# Fitting a nanobody to the helices of PhoU

A tyrosine near the C-terminus of PhoU, the phosphate-specific transport system accessory protein from Bacillota, offers a binder both an aromatic ring and a hydroxyl. It belongs to a mostly helical site that mixes leucines with polar and charged side chains.

Target sequence: MRKTFDAELQELNAEMIDMAAAAEDVIDAVTQSLTSADHDAAKGAVEMTKHMDQMERDIENRCLRLLLQQQPVARDLRTISAALKMVTDLQRIGDQCANIAELSGLLGNPGSSQAMKDIRTMSQKAGIMVKRSIFAYANRDTSSAREVVDLDDEVDRLFQAVKHELVELIVNNRGEADQAIDLIIIAKYLERIADHAVNIAQWAIYCVTGELAG

Starting nanobody: QVQLVESGGGLVQPGGSLRLSCVASGFTFSDDSRYVMGWFRQAPGKEREGLSLIILFGGGLTSYSDSVKGRFTISRDNAKNTVYLQMNSLKPEDTAVYYCVAYYFAIFGGAAYWGQGTQVTVSS

This is the structural model for those sequences.
């Protein structure tokens, strides 16, 4: 009974790691789509998000089976609770990436403006945050998880800079307003991805300590 | 404070049906909910057994134990803040105290909340 439950918890952990790897791959594909106008990377990102939806359902099903099979002790309940919440954040990351991929397909020439450089930096930092949050979960490393929370300040600062830069672009070049609005929306999606990585990092801390970083 | 109140238990003949209700207070059912709710039971002299769970957030996924799959159905009514367990084709071995559970999953911590239980007796 307890050995079977522990084996299912280990499988849950492996499934979480696999979905996190898929999320990282999706963010990389989106970053390439923004950096080099690689439309195949954008199409790959959308297909990956469909796979992530199934991974979410599989993880949720396992979590419910674990909750039904035994009344878990506090540590096990924290692990299952973290997995249920983290898988939602991972799926949301996939959704935001799909949204970015669709908008990137509608952009004209992305250009080399400062706003586009800052958006690419946001994308790279969001990917690092997701990767570190999942690695912190996998290794029970609360120090790495807290670093992810601190990195969000940089993404928030970049988002504000992008908004300022694109507002100035719109004021000075009214013919580029639609593209600038699309870039602000992409930047907002990247900011949301970073927010989800923070949530994942906080759940990783909770999984280890029983308390969340406040 | 989260509170769960079960009702709908009682005496029923084998092959009969009952519908249990669990009214929740202290939170509102919504897609922003952070709860998984469901039903456990405990027969005399036995360990508490999980029967069914429903996720109150996301897509509303349900799960059933093998012992009740096909006979029991979990559902919810967000307007009434209530989770139901429809129990059909009842057998004497279904005789137990039935408990509502809510697992709370929040950024600030997780918890399990239990109702007081409702007796279901299946006998001729």
């Amino acid at each position: 009974m307890r050995k079977t439950f522990d084996a299912e918890l280990q499988e849950l952990n492996a499934e979480m790691i696999d979905m996190a790897a898929a999320a990282e791959d999706v963010i990389d594909a989106v970053t390439q789509s923004l950096t080099s106008a690689d439309h195949d990377a954008a199409k790959g990102a959308v297909e990956m998000t469909k796979h992530m939806d199934q991974m979410e359902r599989d993880i949720e099903n396992r979590c419910l089976r674990l909750l039904l099979q035994q009344q878990p002790v506090a540590r096990d309940l924290r692990t299952i609770s973290a997995a249920l919440k983290m898988v939602t954040d991972l799926q949301r990351i996939g959704d935001q990436c799909a949204n970015i991929a669709e908008l990137s397909g509608l952009l004209g020439n992305p250009g080399s403006s400062q706003a586009m450089k800052d958006i690419r930096t946001m994308s790279q930092k969001a990917g690092i945050m997701v990767k570190r949050s999942i690695f912190a979960y996998a290794n029970r490393d609360t120090s790495s998880a807290r670093e992810v929370v601190d990195l969000d300040d940089e993404v928030d600062r970049l988002f504000q800079a992008v908004k300022h830069e694109l507002v100035e672009l719109i004021v000075n070049n009214r013919g580029e307003a639609d593209q600038a609005i699309d870039l602000i929306i992409i930047a907002k999606y990247l900011e949301r991805i970073a927010d989800h990585a923070v949530n994942i990092a906080q759940w990783a801390i909770y999984c280890v300590t029983g308390e969340l970083a406040g | 404070q989260v509170q769960l109140v079960e009702s709908g238990g009682g005496l029923v003949q084998p092959g009969g049906s009952l519908r249990l209700s669990c009214v929740a207070s202290g939170f509102t059912f919504s897609d922003d909910s952070r709860y998984v709710m469901g039903w456990f039971r405990q027969a005399p002299g036995k360990e508490r057994e999980g029967l069914s769970l429903i996720i109150l957030f996301g897509g509303g996924l349900t799960s059933y134990s093998d012992s009740v799959k096909g006979r029991f159905t979990i559902s919810r009514d967000n307007a009434k803040n209530t989770v139901y367990l429809q129990m059909n084709s009842l057998k004497p071995e279904d005789t137990a105290v039935y408990y509502c559970v809510a697992y709370y999953f929040a950024i600030f911590g997780g918890a399990a909340y239990w109702g007081q239980g409702t007796q279901v007796t299946v006998s001729s």

Nothing here is measured in a lab: the structures are predicted, and every effect is judged by calculation. Each round applies one or two swaps to the reference, meaning the best design so far. Numbering is sequential along each chain and follows no antibody scheme.

## CDR2 and its neighboring loops

Round 1 tries L61F+G110M, and computed binding is about unchanged, so the start remains the reference. In CDR2, Phe61 keeps the leucine's contacts with target Glu60, Asn61 and Leu64 and adds Arg57. In CDR3, Met110 reaches target Leu77 but loses the glycine's backbone hydrogen bond to target Tyr206. Gains and losses may cancel.

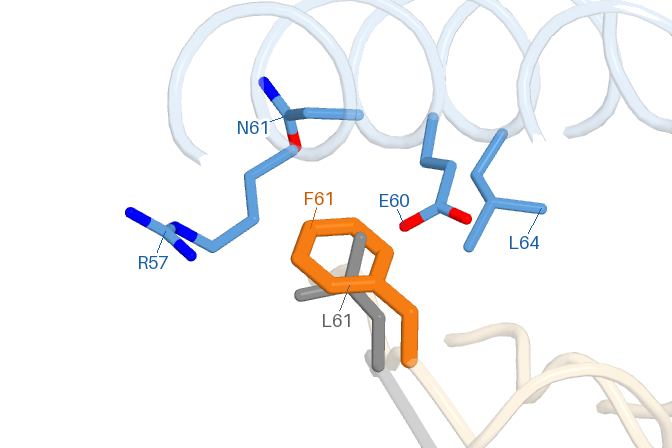
L61F, with the old side chain gray, the new one orange, and target Arg57, Glu60, Asn61 and Leu64 blue. Dashes in these pictures mark polar contacts in a single prediction; the discussion ignores those that don't recur across predictions.

With L53P+F105L in round 2, computed binding goes down sharply. The variant cannot be placed reliably, so only the old contacts offer clues. Binder Leu53 normally covers target Leu64, Leu67 and Leu68, while CDR3's Phe105 meets target Ser81, Leu84 and Lys85. Proline may distort the backbone and leucine may underfill the ring's space.

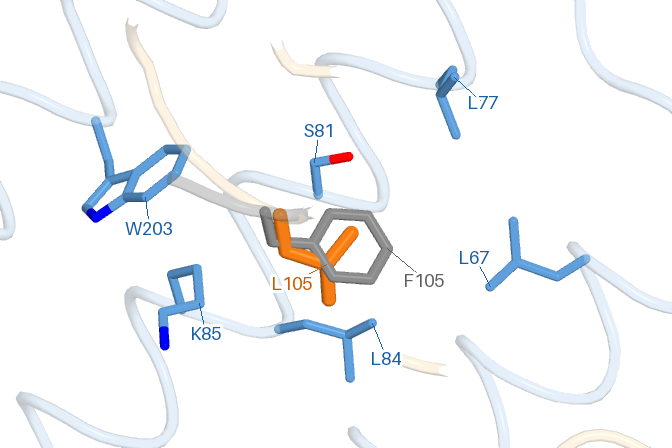
F105L overlaid on the earlier pose, near target Leu67, Ser81, Leu84 and Lys85.

Round 3, L61Q+F108G, is favored by the calculation and becomes the reference. Gln61 lies against target Glu60 and Asn61, polar neighbors that plausibly suit an amide. Binder Phe108 has no consistent partner, whereas its glycine replacement grazes target Tyr206, Gly210 and Leu212. A backbone hydrogen bond also forms between binder Gly50 and target Leu68. Either swap could be responsible.

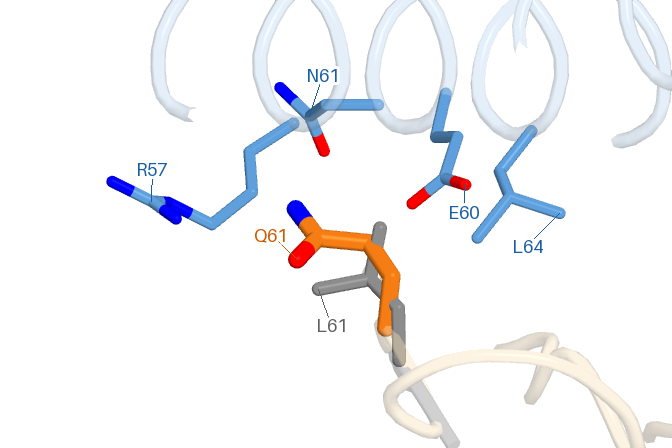
L61Q beside target Arg57, Glu60, Asn61 and Leu64.

In round 4, R34N+F57W, the modelled interface improves greatly, and both swaps carry forward. CDR1's Arg34 puts a positive charge near target Lys85; Asn34 replaces that likely repulsion with a hydrogen bond. In CDR2, Phe57 only brushes target Leu84 and Thr88, while Trp57 rests on Leu84 and Lys85 and hydrogen-bonds to Thr88. Indole offers a broader face and a donor that phenylalanine lacks. Both changes look useful, though their shares are unknown.

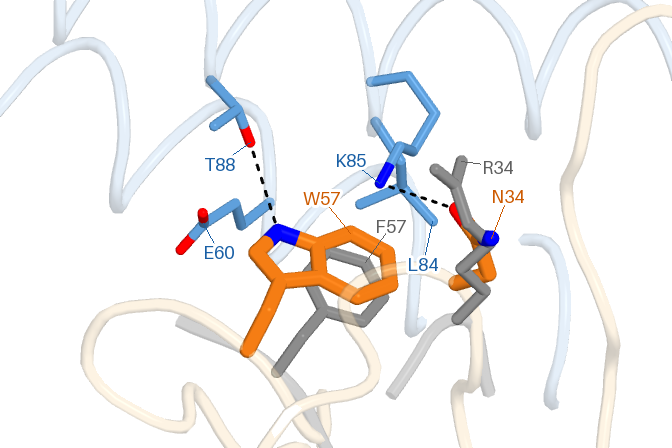
F57W and R34N with target Glu60, Leu84, Lys85 and Thr88.

## CDR3 and the hydrophobic surfaces

I107M, in round 5, leaves computed binding about level and is not kept. Both side chains at this CDR3 position touch target Gln202, Trp203, Tyr206 and Leu212, suggesting that the patch accepts more than one nonpolar shape.

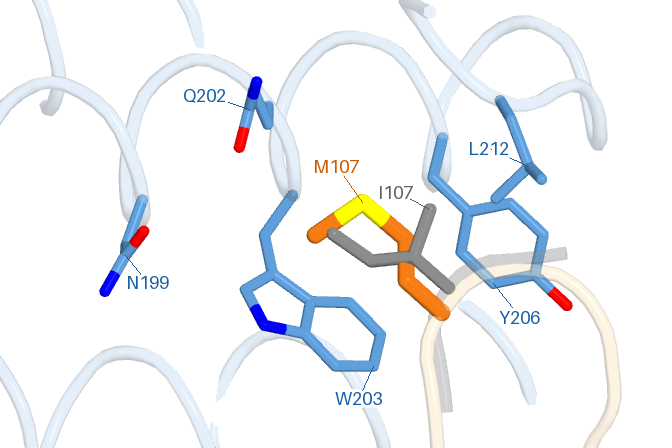
I107M among target Gln202, Trp203, Tyr206 and Leu212.

The calculation disfavors round 6, Y103W+F105Y. Binder Trp103 retains the tyrosine's contact with target Leu67. In the current reference, Phe105 spans target Leu67, Leu77, Ser81, Leu84 and Lys85, but Tyr105 holds only Ser81. An added hydroxyl probably fits poorly among these leucines, although Trp103 may contribute.

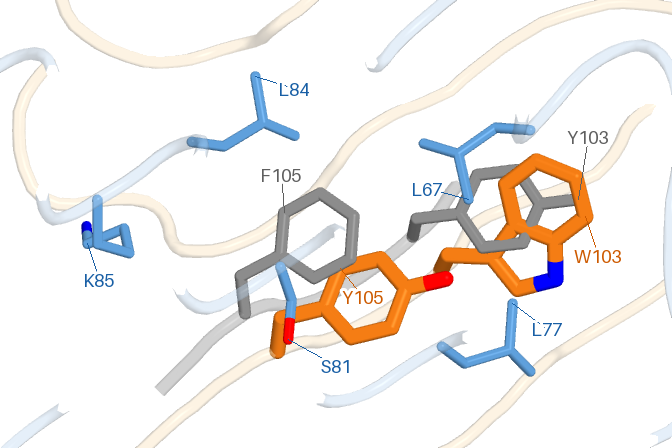
F105Y and Y103W near target Leu67, Leu77, Ser81, Leu84 and Lys85.

Round 7 brings I55R+I107L, and the modelled interface deteriorates badly. CDR2's Ile55 sits against target Glu60 and Leu64; arginine gains a salt bridge to Glu60 but gives up Leu64. Binder Leu107 loses target Tyr206, and Trp57 loses its bond to target Thr88. An exposed ion pair may be poor compensation for lost packing.

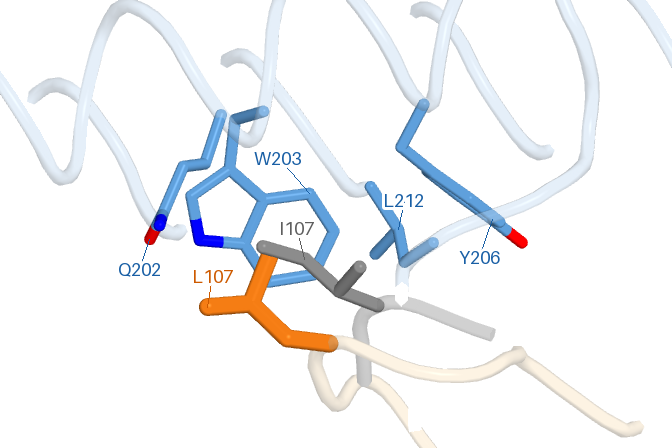
I107L beside target Gln202, Trp203, Tyr206 and Leu212.

V36Y+G108A, in round 8, sends computed binding far down. CDR1's Val36 touches target Leu64, while tyrosine extends to Leu67 and Leu84 and hydrogen-bonds to Ser81. Ala108 loses the glycine's light contacts. Binder Tyr103, Phe105 and Ile107 also let go of target Leu67, Leu84 and Gln202, respectively, as though the added bulk displaces CDR3.

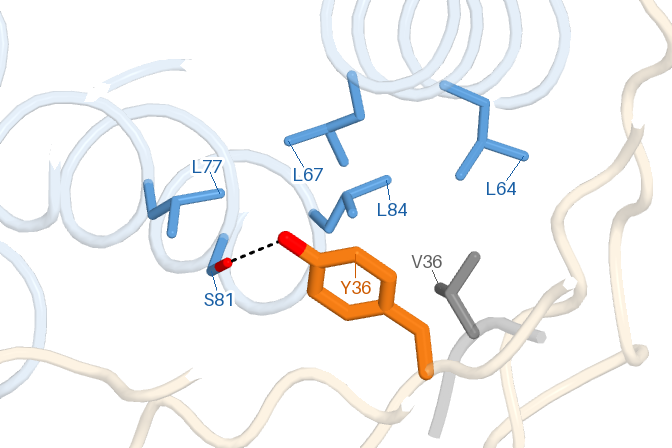
V36Y with target Leu64, Leu67, Ser81 and Leu84.

Round 9 tests I55T alone, and computed binding goes down. Threonine keeps target Leu64 but no longer reaches Glu60. Nearby, binder Trp57 leaves target Lys85 and switches its hydrogen bond from Thr88 to Glu60. Since Arg55 also accompanies loss of the Thr88 bond, isoleucine may help position the tryptophan.

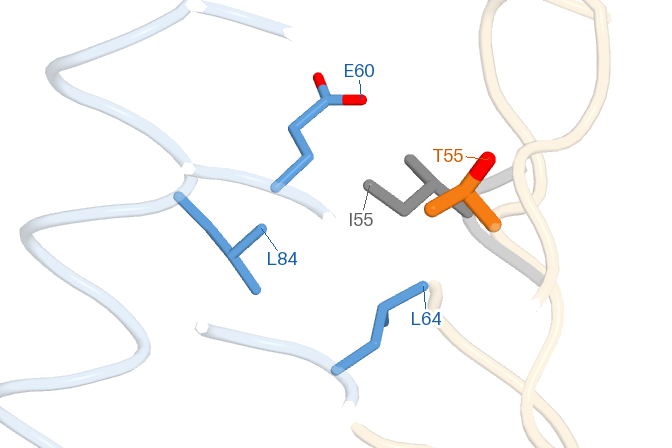
I55T near target Glu60, Leu64 and Leu84.

For I107L+G108D in round 10, the calculation shows no real preference, and the reference stays. This time Leu107 retains all the isoleucine's partners, while Asp108 just skims target Leu212. That tolerance for leucine points toward Arg55 as the main problem in round 7.

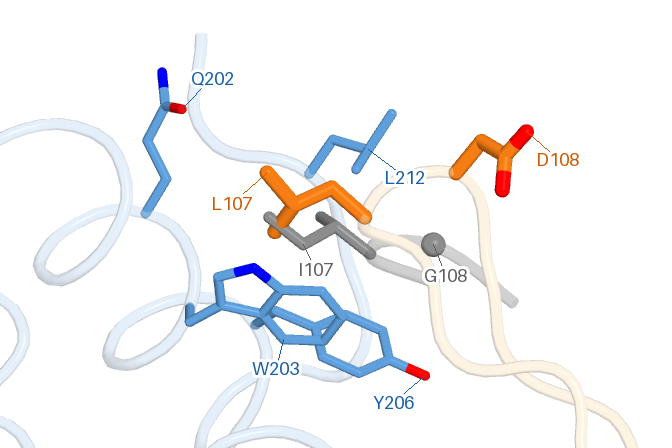
I107L and G108D beside target Gln202, Trp203, Tyr206 and Leu212.

## Around target Leu64 and Leu67

Round 11, L53I+G110N, leaves the modelled interface about as good as before and is not adopted. Ile53 covers the same target leucines as Leu53. Where Gly110 only grazes target Tyr206, Asn110 packs against it, bonds to it through the backbone and hydrogen-bonds to target Ser81. Binder Val36 and Tyr103 lose target Leu64 and Leu67, respectively, perhaps offsetting those gains.

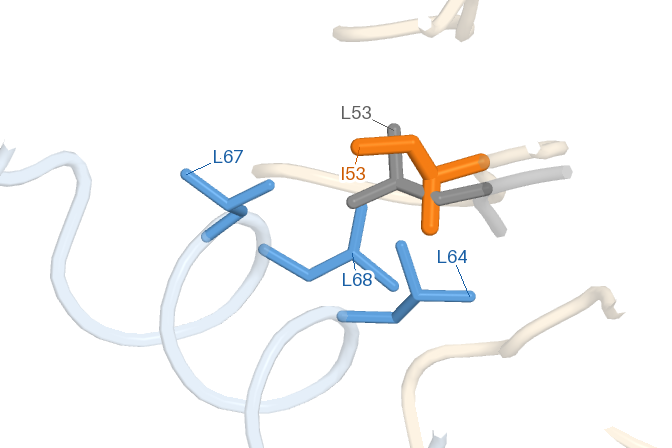
L53I against target Leu64, Leu67 and Leu68.

S33R+V36Y is disfavored by the calculation in round 12. CDR1's Ser33 lightly touches target Lys85; arginine makes a backbone hydrogen bond there but brings its charge near target Arg92. Tyr36 trades target Leu64 for Leu84, and binder Trp57 loses its hold on Leu84, Lys85 and Thr88. Repulsion and crowding are both plausible causes.

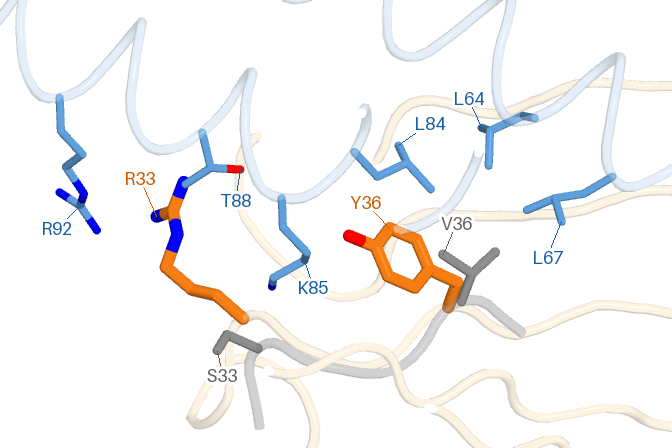
V36Y and S33R with target Leu64, Leu84, Lys85, Thr88 and Arg92.

In round 13, L53I+G109M, computed binding goes down. Ile53 again keeps its leucine partners, and Met109, like the glycine, hardly meets target Tyr206. Binder Val36 loses target Leu64 and Gln61 loses target Glu60, but contacts at the swapped positions do not explain the decline.

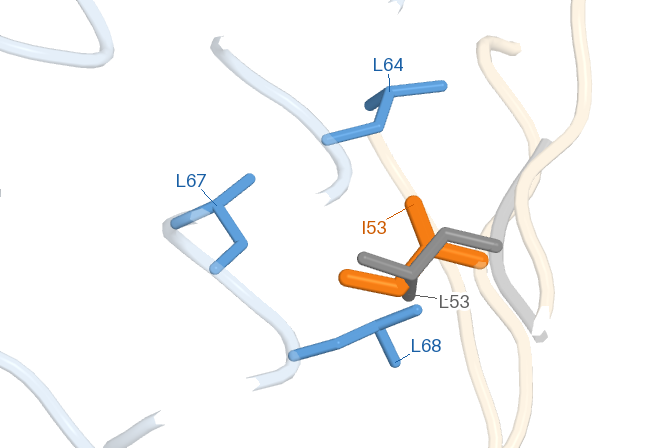
L53I alongside target Leu64, Leu67 and Leu68.

Round 14, V36W+G108H, is strongly disfavored by the calculation. Trp36 leaves target Leu64 for Leu67 and a hydrogen bond to Ser81, while His108 finds no lasting partner. As in round 8, binder Tyr103 loses target Leu67 and Phe105 loses target Leu84. Every variant with a large ring at 36 falls behind, suggesting limited room, though each carries another swap.

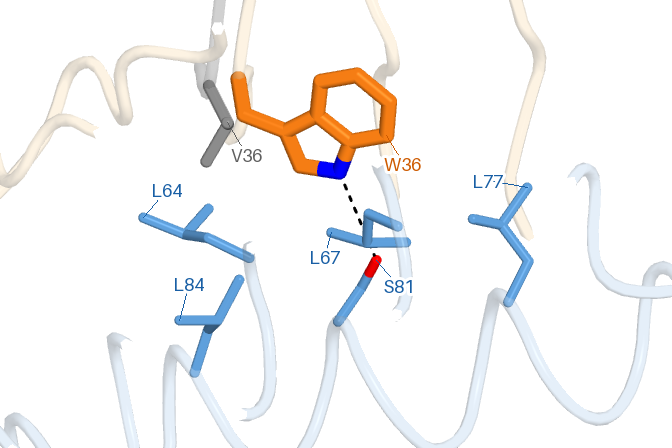
V36W among target Leu64, Leu67, Ser81 and Leu84.

With Q61G+A106P in round 15, the modelled interface deteriorates. Glycine removes Gln61's hydrogen bond to the backbone of target Arg57 and most of its contact with Glu60 and Leu64. Pro106 engages target Trp203, Tyr206 and Leu212 more fully than alanine, but binder Tyr103, Phe105 and Ile107 all shed contacts. The missing amide or a stiffer CDR3 could account for the result.

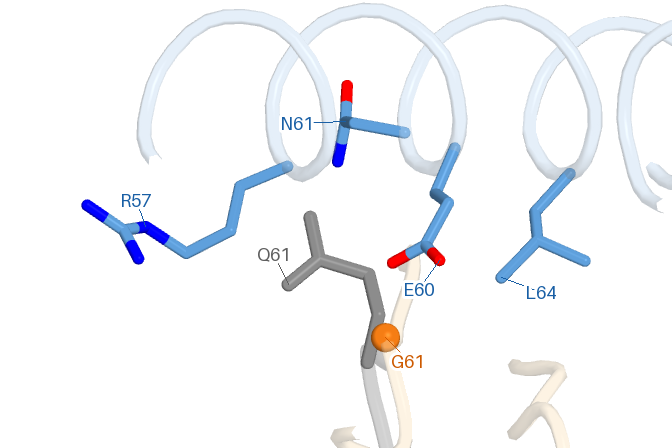
Q61G beside target Arg57, Glu60, Asn61 and Leu64.

## Around target Ser81 and Lys85

Round 16 makes the single swap G110T, and computed binding goes up, giving a new reference. Glycine merely brushes target Tyr206. Threonine nestles against target Leu77, Arg78 and Tyr206, hydrogen-bonds to Ser81 and Tyr206, and adds a backbone bond to Tyr206. Its compact pairing of methyl and hydroxyl seems suited to this mixed surface. Methionine and asparagine bring no net gain here, though neither is tested alone.

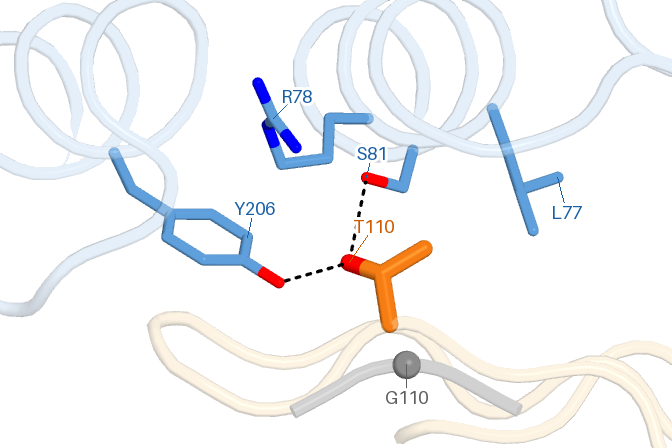
G110T with target Leu77, Arg78, Ser81 and Tyr206.

The calculation disfavors S33T+N34R in round 17. Neither new residue holds a steady contact, so Asn34's hydrogen bond to target Lys85 disappears, as does Trp57's to target Thr88. This agrees with round 4 in suggesting that a neutral amide suits the lysine better than arginine, although Thr33 may share the cost.

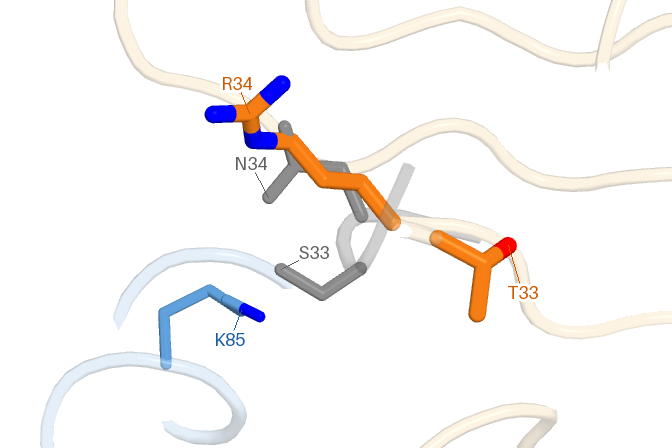
N34R and S33T near target Lys85.

Round 18 combines F105Y+A111Y, and computed binding goes down. Tyr105 keeps target Ser81, Leu84 and Lys85 but loses Leu67 and Leu77, as does binder Tyr103. Tyr111 lacks even the alanine's faint touch on target Leu77. As in round 6, the hydroxyl at 105 is a suspect without being isolated.

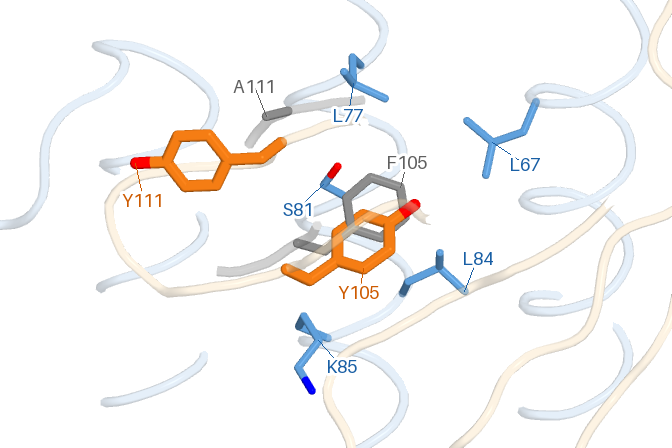
F105Y and A111Y with target Leu67, Leu77, Ser81, Leu84 and Lys85.

## The whole interface

The best-ranked variant is the round 16 design, carrying R34N+F57W+L61Q+F108G+G110T. Its computed binding is far above the start's, and its interface is confidently predicted.

Its sequence: QVQLVESGGGLVQPGGSLRLSCVASGFTFSDDSNYVMGWFRQAPGKEREGLSLIILWGGGQTSYSDSVKGRFTISRDNAKNTVYLQMNSLKPEDTAVYYCVAYYFAIGGTAAYWGQGTQVTVSS

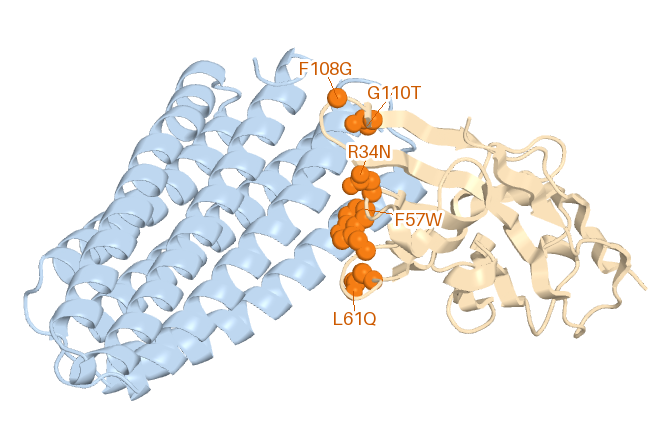
The final complex, with PhoU pale blue, the nanobody pale orange and side chains that differ from the start as orange spheres.

The predictions favor a closely fitted hydrophobic center. Aliphatic side chains at binder 53 and 55 cover the target's Leu64 region, with isoleucine preferred at 55. Binder Tyr103 and Phe105 cover target Leu67 and Leu77, and Trp57 lies over target Leu84 and Lys85 while bonding to Thr88. Binder position 107 appears to accept isoleucine, methionine or leucine against target Trp203 and Tyr206.

Around that center, they favor neutral hydrogen-bonding residues: Asn34 facing target Lys85, Gln61 reaching the backbone of target Arg57, and Thr110 bridging target Ser81 and Tyr206.

They disfavor variants with large rings at binder 36, arginine at 33 or 34, arginine or threonine at 55, proline at 53, or replacements for Phe105, though most of that evidence comes from paired swaps. In these models, a new contact seldom pays when neighboring residues lose their packing.